Nanobody variants against a DUF1330 domain-containing protein

The surface this nanobody covers is a largely helical patch on a DUF1330 domain-containing protein from Alphaproteobacteria, where exposed proline, methionine, leucine and alanine lie beside longer polar side chains. All structures and outcomes here come from computation, so they are plausible predictions that no measurement has checked.

Target: MAAYVVVVTGAISDPTLMNQYKEQARELLAEQGVSFMAGPVVAEILEGSPPNGAVIIRFETLKQAQDWYRSDEYQKLAPMRLAASSSTAFILEGP

Starting nanobody: ELQLVESGGGLVQAGGSLTVSCAASGFTSNIIYMGWSRQAPGKERELVAAIMSYGNLLYADTVKGRFTISRDNAKNTLYLQMNSLKPEDTAMYYCAAIQQRNIGGQFRLLKYWGQGTQVTVSG

This is the structural model for those sequences.
Amino acid sequence: MAAYVVVVTGAISDPTLMNQYKEQARELLAEQGVSFMAGPVVAEILEGSPPNGAVIIRFETLKQAQDWYRSDEYQKLAPMRLAASSSTAFILEGP
Amino acid sequence: ELQLVESGGGLVQAGGSLTVSCAASGFTSNIIYMGWSRQAPGKERELVAAIMSYGNLLYADTVKGRFTISRDNAKNTLYLQMNSLKPEDTAMYYCAAIQQRNIGGQFRLLKYWGQGTQVTVSG
């Protein structure tokens, strides 16, 4: 059962900090050999309030997704995104 | 719950100095980020300075060499020493913190803001 980390970005209250987060997160993901399965640009708004972006990152297992998010490496960066924006993150399971 | 209270803002002449502080109280365990952001009228909020959980420091380019962030862990208080102040530094200064929590067996990151303290630099 694969797992999908989904991050949805709402309002960006600190664009400079958000850009620093994006740059450092991109570097971390590249080092780990991890790429986005989808995003970050929203192709089409179908209903509701539009987000400023969303990403989906696929992992082979739920444990891998959990370990990635909870890792010291990512947890050094996650507070920057939370301080700079209204955002949510969650894990889905699927094929 | 974690509570943040800023103080020390005020009116200062250009070239002057001022220290603002942010006292954290309540449940203060596992704070992995404390920082200062500022917002001037008609502008977006921007990072000023921050301390990450591993001691890494971040400064906005516009304040490097003039501002110093520090934290007194015994008092759970974050400080921002502002030197060589310019009219462009006029803004509401907000303290923010990010805390790691386990709630109902789930890992969560919680974000907290203070009420802000006004810094006004007259030319």
């Amino acid at each position: 059962m694969a797992a999908y980390v989904v991050v949805v970005t709402g309002a960006i209250s600190d664009p400079t900090l958000m850009n620093q987060y994006k740059e450092q997160a991109r570097e971390l993901l590249a080092e780990q050999g991890v790429s986005f399965m989808a995003g970050p640009v929203v192709a089409e708004i179908l209903e509701g309030s539009p987000p400023n972006g969303a990403v989906i990152i696929r992992f082979e297992t739920l444990k891998q997704a959990q370990d990635w998010y909870r890792s010291d490496e990512y947890q050094k960066l996650a507070p920057m995104r939370l301080a700079a924006s209204s955002s949510t993150a969650f894990i889905l399971e699927g094929p | 719950e974690l509570q943040l209270v800023e103080s020390g803002g005020g009116l200062v002449q250009a070239g002057g100095s001022l220290t603002v502080s942010c006292a954290a109280s309540g449940f203060t365990s596992n704070i992995i980020y404390m920082g200062w952001s500022r917002q001037a009228p008609g502008k977006e909020r921007e990072l000023v300075a921050a301390i990450m959980s591993y001691g890494n420091l971040l400064y906005a380019d516009t304040v490097k060499g003039r501002f110093t962030i520090s934290r007194d862990n015994a008092k759970n208080t974050l400080y921002l020493q502002m030197n060589s102040l310019k009219p462009e530094d006029t803004a509401m200064y907000y303290c923010a913190a990010i805390q790691q929590r386990n709630i109902g067996g789930q890992f969560r990151l919680l974000k907290y803001w203070g009420q802000g303290t006004q810094v006004t630099v007259s030319g």

Numbering is sequential along each chain, not by an antibody scheme. At the start, the binder's I32 and Y33 in CDR1 meet target P79, while M52 and Y54 in CDR2 lie against target M80 and K76. CDR3 contributes I98, Q100, F107, L109 and K111, spanning the target from Y69 to L82. Each variant is made from, and compared with, the best design so far, the incumbent. Changes are always in the binder.

1. Y33F improves predicted binding and becomes the incumbent. This CDR1 ring rests on target P79 and A83 with or without its hydroxyl. Both partners are nonpolar, so phenylalanine probably gives the same cover without the cost of partly burying a polar group.

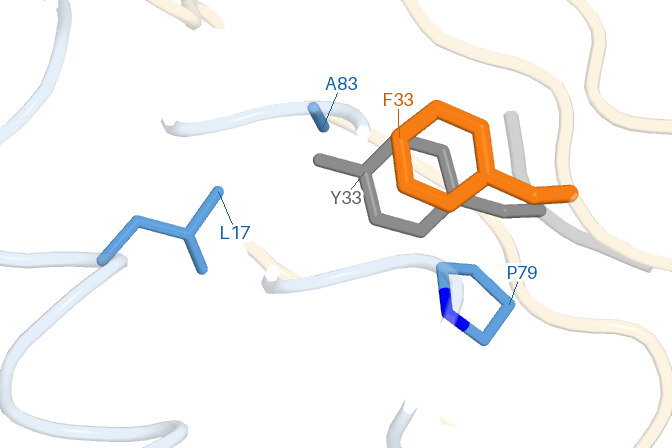
Y33F beside target L17, P79 and A83, with the old side chain gray, the new one orange and target residues blue. Here and below, any dashes link polar atoms that lie close in one sampled model; the discussion ignores those that don't recur across predictions.

2. Q100L sharply reduces predicted binding. The CDR3 glutamine hydrogen-bonds to target Q75, whereas with leucine the nanobody cannot be placed reliably. Leucine has similar bulk but no side-chain donor or acceptor, which suggests that the amide matters.

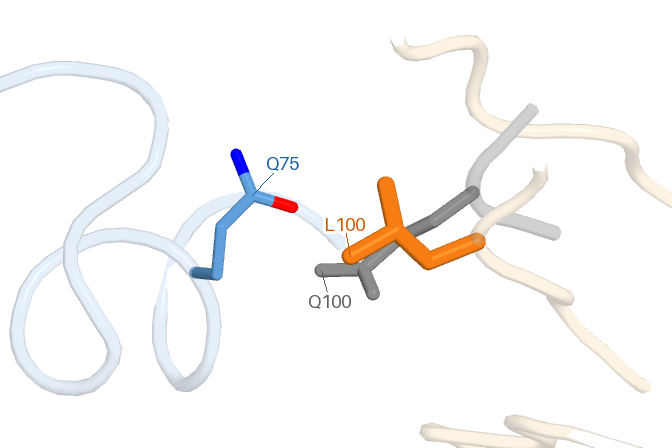
Q100L next to target Q75.

3. With L109G, predicted affinity decreases steeply. The leucine, in CDR3, sits against target L82, and the glycine variant has no dependable binding geometry. Removing the side chain likely sacrifices a hydrophobic contact and may also loosen the loop.

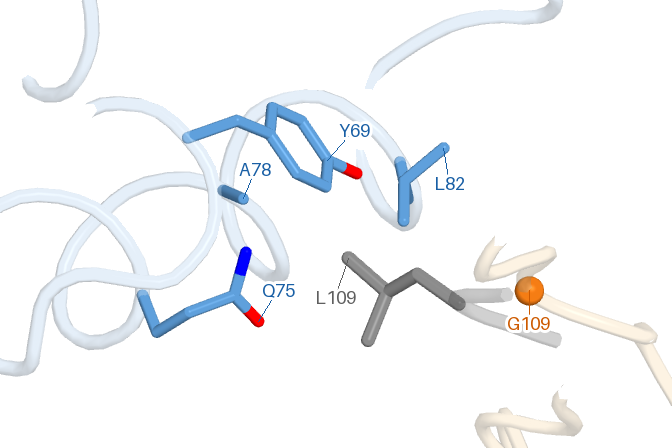
L109G with target Y69, Q75, A78 and L82.

4. F107P makes predicted binding far weaker. The CDR3 phenyl ring lies across target Y69, R70 and Q75, and with proline the docking becomes uncertain. Proline both shrinks the contact surface and constrains the backbone, so either effect could be responsible.

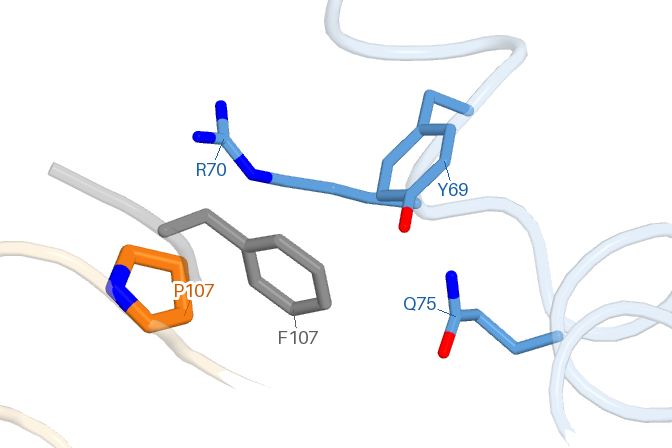
F107P facing target Y69, R70 and Q75.

5. L109R greatly reduces predicted binding. The leucine's contact with target L82 gives way to an ill-defined complex. Arginine offers length but ends in a charge, so, taken with glycine, it suggests that this position needs specifically nonpolar bulk.

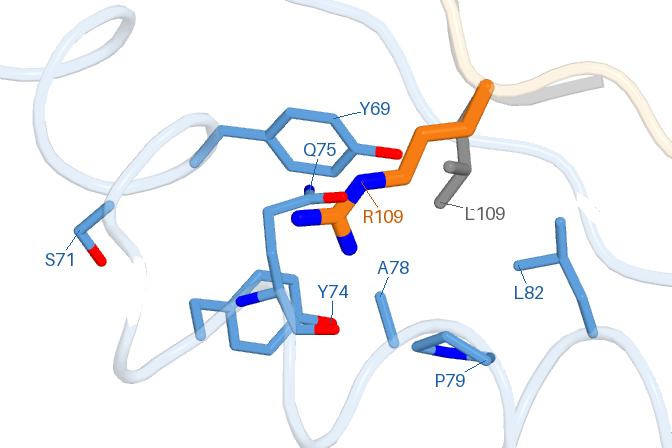
L109R overlaid on the incumbent's pose, among target residues including Q75, A78, P79 and L82.

6. For F107Q, predicted affinity decreases markedly. No trustworthy arrangement replaces the ring's contacts with target Y69, R70 and Q75. Glutamine leaves the backbone unconstrained, so losing the ring seems damaging even without proline's rigidity.

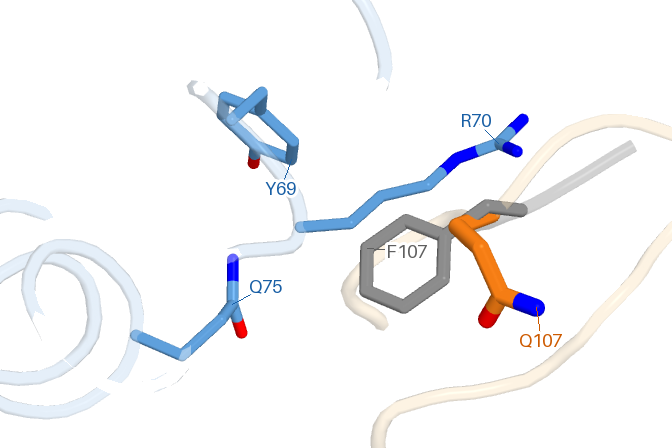
F107Q superposed on the incumbent's pose, by target Y69, R70 and Q75.

7. Q100R weakens predicted binding. The hydrogen bond to target Q75 dwindles to a glancing contact. Arginine can donate hydrogen bonds, but its longer reach probably puts the donors in an unsuitable place.

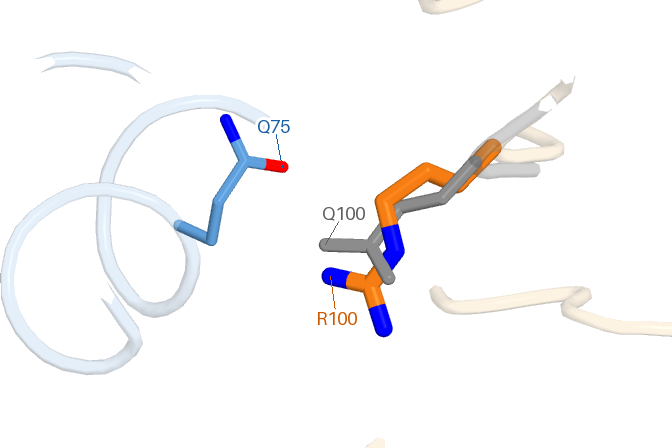
Q100R alongside target Q75.

8. F107E leaves predicted binding much weaker. Where phenylalanine covers target Y69, R70 and Q75, glutamate yields no convincing complex. One might expect a salt bridge to R70, but any such attraction apparently cannot make up for the ring.

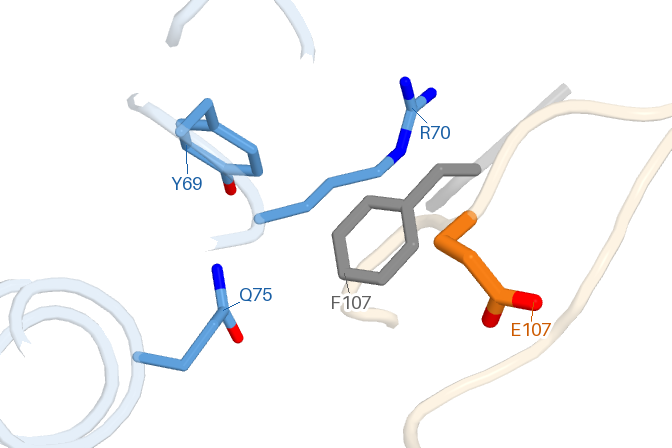
F107E near target Y69, R70 and Q75.

9. With F107Y, predicted binding is severely reduced. Only a hydroxyl is added to the ring that meets target Y69, R70 and Q75, yet the binder's placement becomes unreliable. The ring tip may lack room or a polar partner, though the contacts do not settle this.

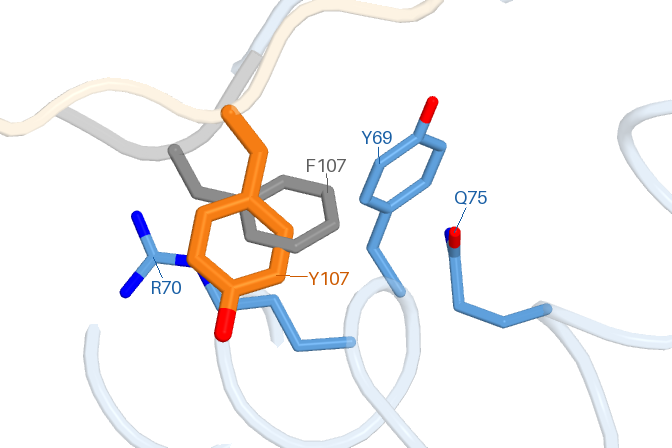
F107Y against target Y69, R70 and Q75.

10. I98Q brings a large decrease in predicted affinity. This CDR3 isoleucine nestles against target P79 and L82, while the glutamine variant finds no clear binding mode. An amide is presumably costly to bury against those hydrocarbon side chains.

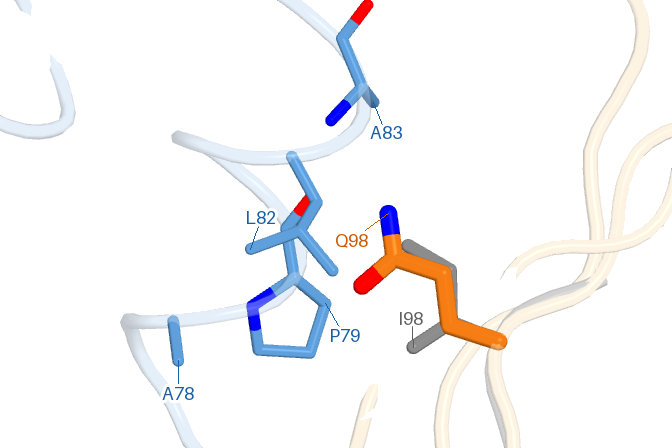
I98Q laid onto the incumbent's pose, with target A78, P79, L82 and A83.

11. Q100H reduces predicted binding. The bond to target Q75 disappears, and histidine makes no lasting contact in its place. Polarity alone seems insufficient, perhaps because a rigid imidazole cannot match the reach and orientation of glutamine's amide.

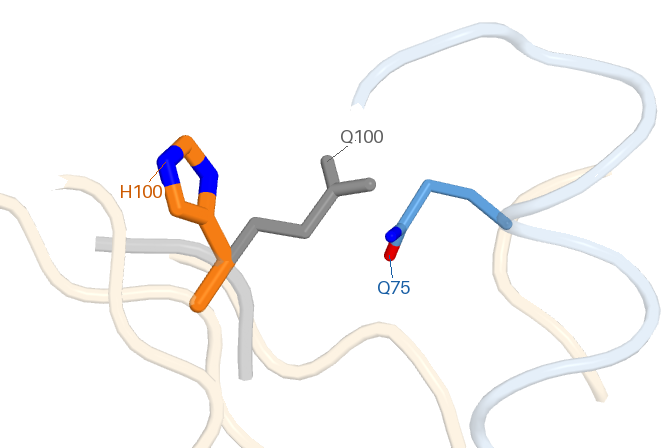
Q100H beside target Q75.

12. F107L gives far weaker predicted binding. Leucine keeps the position hydrophobic, but without the ring on target Y69, R70 and Q75 the complex is poorly determined. The site appears to need phenylalanine's broad, flat shape as well as its nonpolar character.

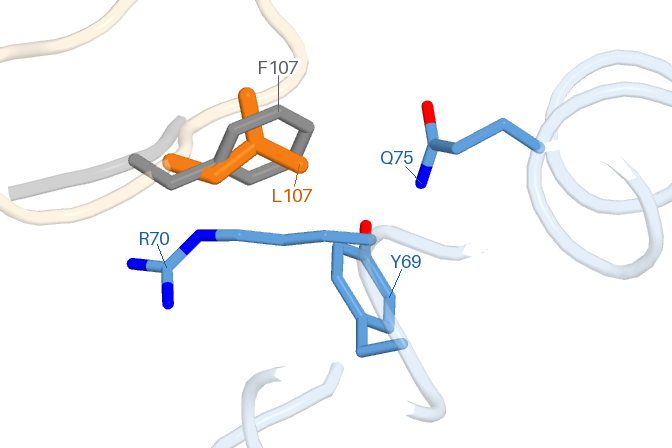
F107L with target Y69, R70 and Q75.

13. N56D increases predicted affinity and joins Y33F in the incumbent. Neither residue at this CDR2 position touches the target consistently. New contacts appear elsewhere: binder framework E44 meets target P15, binder R45 forms a backbone-to-backbone hydrogen bond with target S13, and binder K111 bonds to the backbone of target S85. The nanobody may sit a little differently, but the contacts do not explain how aspartate would cause that.

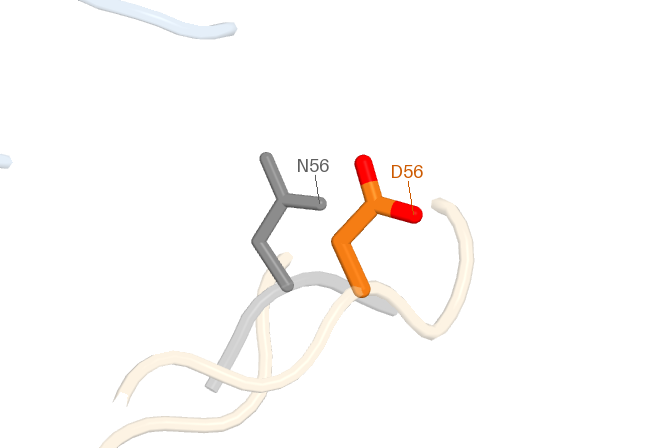
N56D, with no target residue near enough to draw.

14. F33W strongly reduces predicted binding. Tryptophan still contacts target P79 and A83, as phenylalanine does, so no lost partner accounts for the drop. Since tyrosine also trails phenylalanine, a compact ring without polar atoms may fit best.

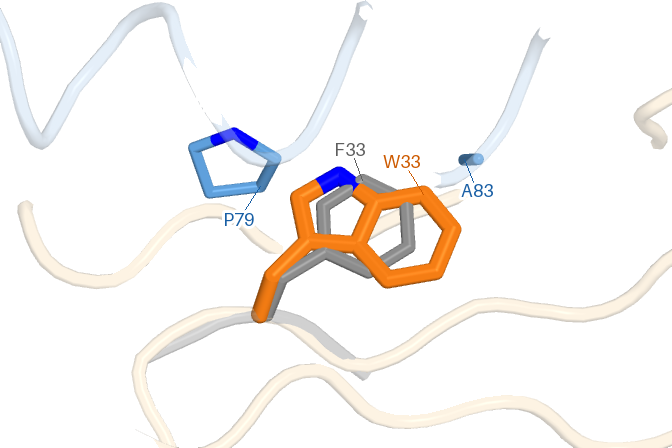
F33W over target P79 and A83.

15. F107E, now in the incumbent carrying D56, again decreases predicted affinity sharply. Glutamate only grazes target R70 and gives up Y69 and Q75. The binder also loses the contacts from E44 to target P15, R45 to target S13 and Q100 to target Q75, suggesting that the ring helps seat the wider interface.

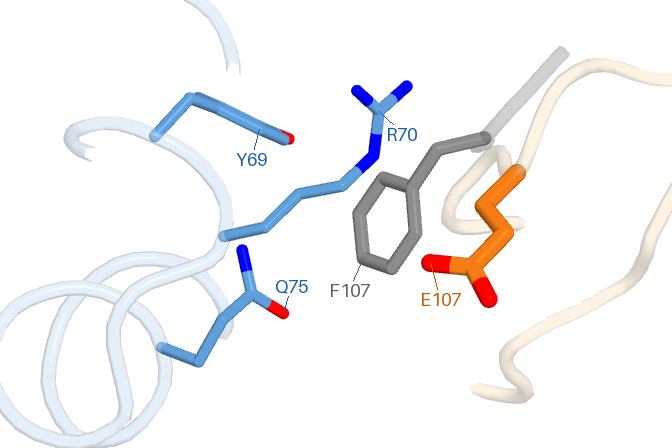
F107E among target Y69, R70 and Q75.

16. Q100R, on the same incumbent, once more makes predicted binding weaker. Arginine forfeits the bond to target Q75 and finds no stable alternative. The framework contacts with target P15 and S13 go too, so the glutamine may also help orient the nanobody.

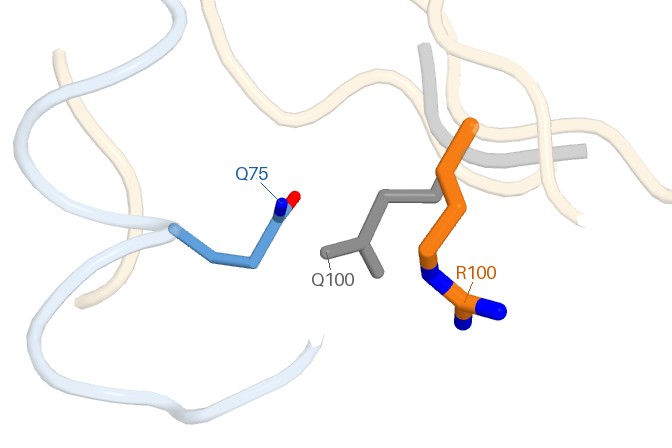
Q100R with target Q75.

17. Y54G leaves predicted binding essentially unchanged, and the incumbent stays. In the incumbent this CDR2 tyrosine hydrogen-bonds to target D72 and leans on D72 and K76, contacts that glycine does not keep. They evidently add little net benefit, perhaps because water serves these charged residues about as well.

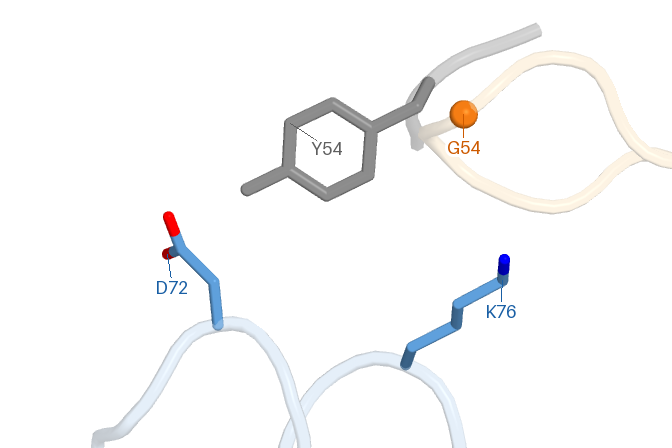
Y54G near target D72 and K76.

18. With K111F, predicted binding is much weaker. The CDR3 lysine lies along target L82 and hydrogen-bonds to the backbone of L82 and S85, whereas the phenylalanine variant cannot be docked with confidence. A phenyl ring cannot donate to backbone carbonyls, which likely outweighs any added hydrophobic surface.

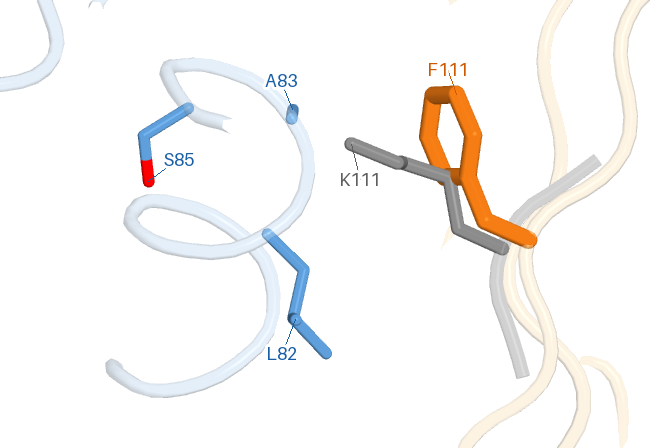
K111F beside target L82, A83 and S85.

19. M52W greatly improves predicted binding and is carried forward. In the incumbent, this CDR2 methionine merely brushes target K76 and M80. Tryptophan settles against M80 and hydrogen-bonds to the backbone of K76, presumably through its indole NH. That pairing of a broad face with a donor appears to outweigh the loss of binder F33's contact with target A83.

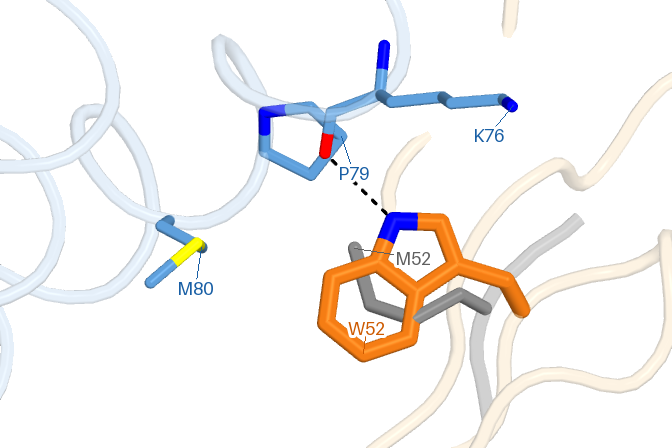
M52W with target K76, P79 and M80.

The best design overall is Y33F+M52W+N56D, with a confidently modelled interface and far stronger predicted binding than the start.

Final nanobody: ELQLVESGGGLVQAGGSLTVSCAASGFTSNIIFMGWSRQAPGKERELVAAIWSYGDLLYADTVKGRFTISRDNAKNTLYLQMNSLKPEDTAMYYCAAIQQRNIGGQFRLLKYWGQGTQVTVSG

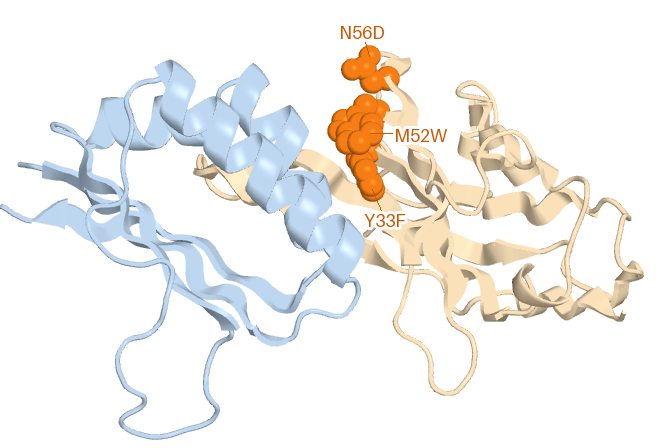
The whole final complex, with the target pale blue, the binder pale orange and the side chains of Y33F+M52W+N56D as orange spheres.

The predictions favor a binder that covers the target's nonpolar patch around P79, M80 and L82 with well-fitted hydrophobic side chains: phenylalanine at 33, isoleucine at 98, leucine at 109, and tryptophan at 52, which also bonds to the target backbone. They favor phenylalanine specifically at 107, across target Y69, R70 and Q75. The useful polar groups are glutamine at 100, for target Q75, and lysine at 111, for the backbone of target L82 and S85. Aspartate is preferred at 56 without a direct contact, while the side chain at 54 appears dispensable. Binder I32 and framework E44, R45, L47 and W113 also touch the target, but no variant tests them.

The predictions argue against polar side chains at 98 and 109, stripping 109 to glycine, enlarging the ring at 33, and trading the hydrogen bonds at 100 or 111 for hydrophobic bulk. Even seemingly mild changes, such as histidine at 100 or tyrosine and leucine at 107, are expected to weaken binding.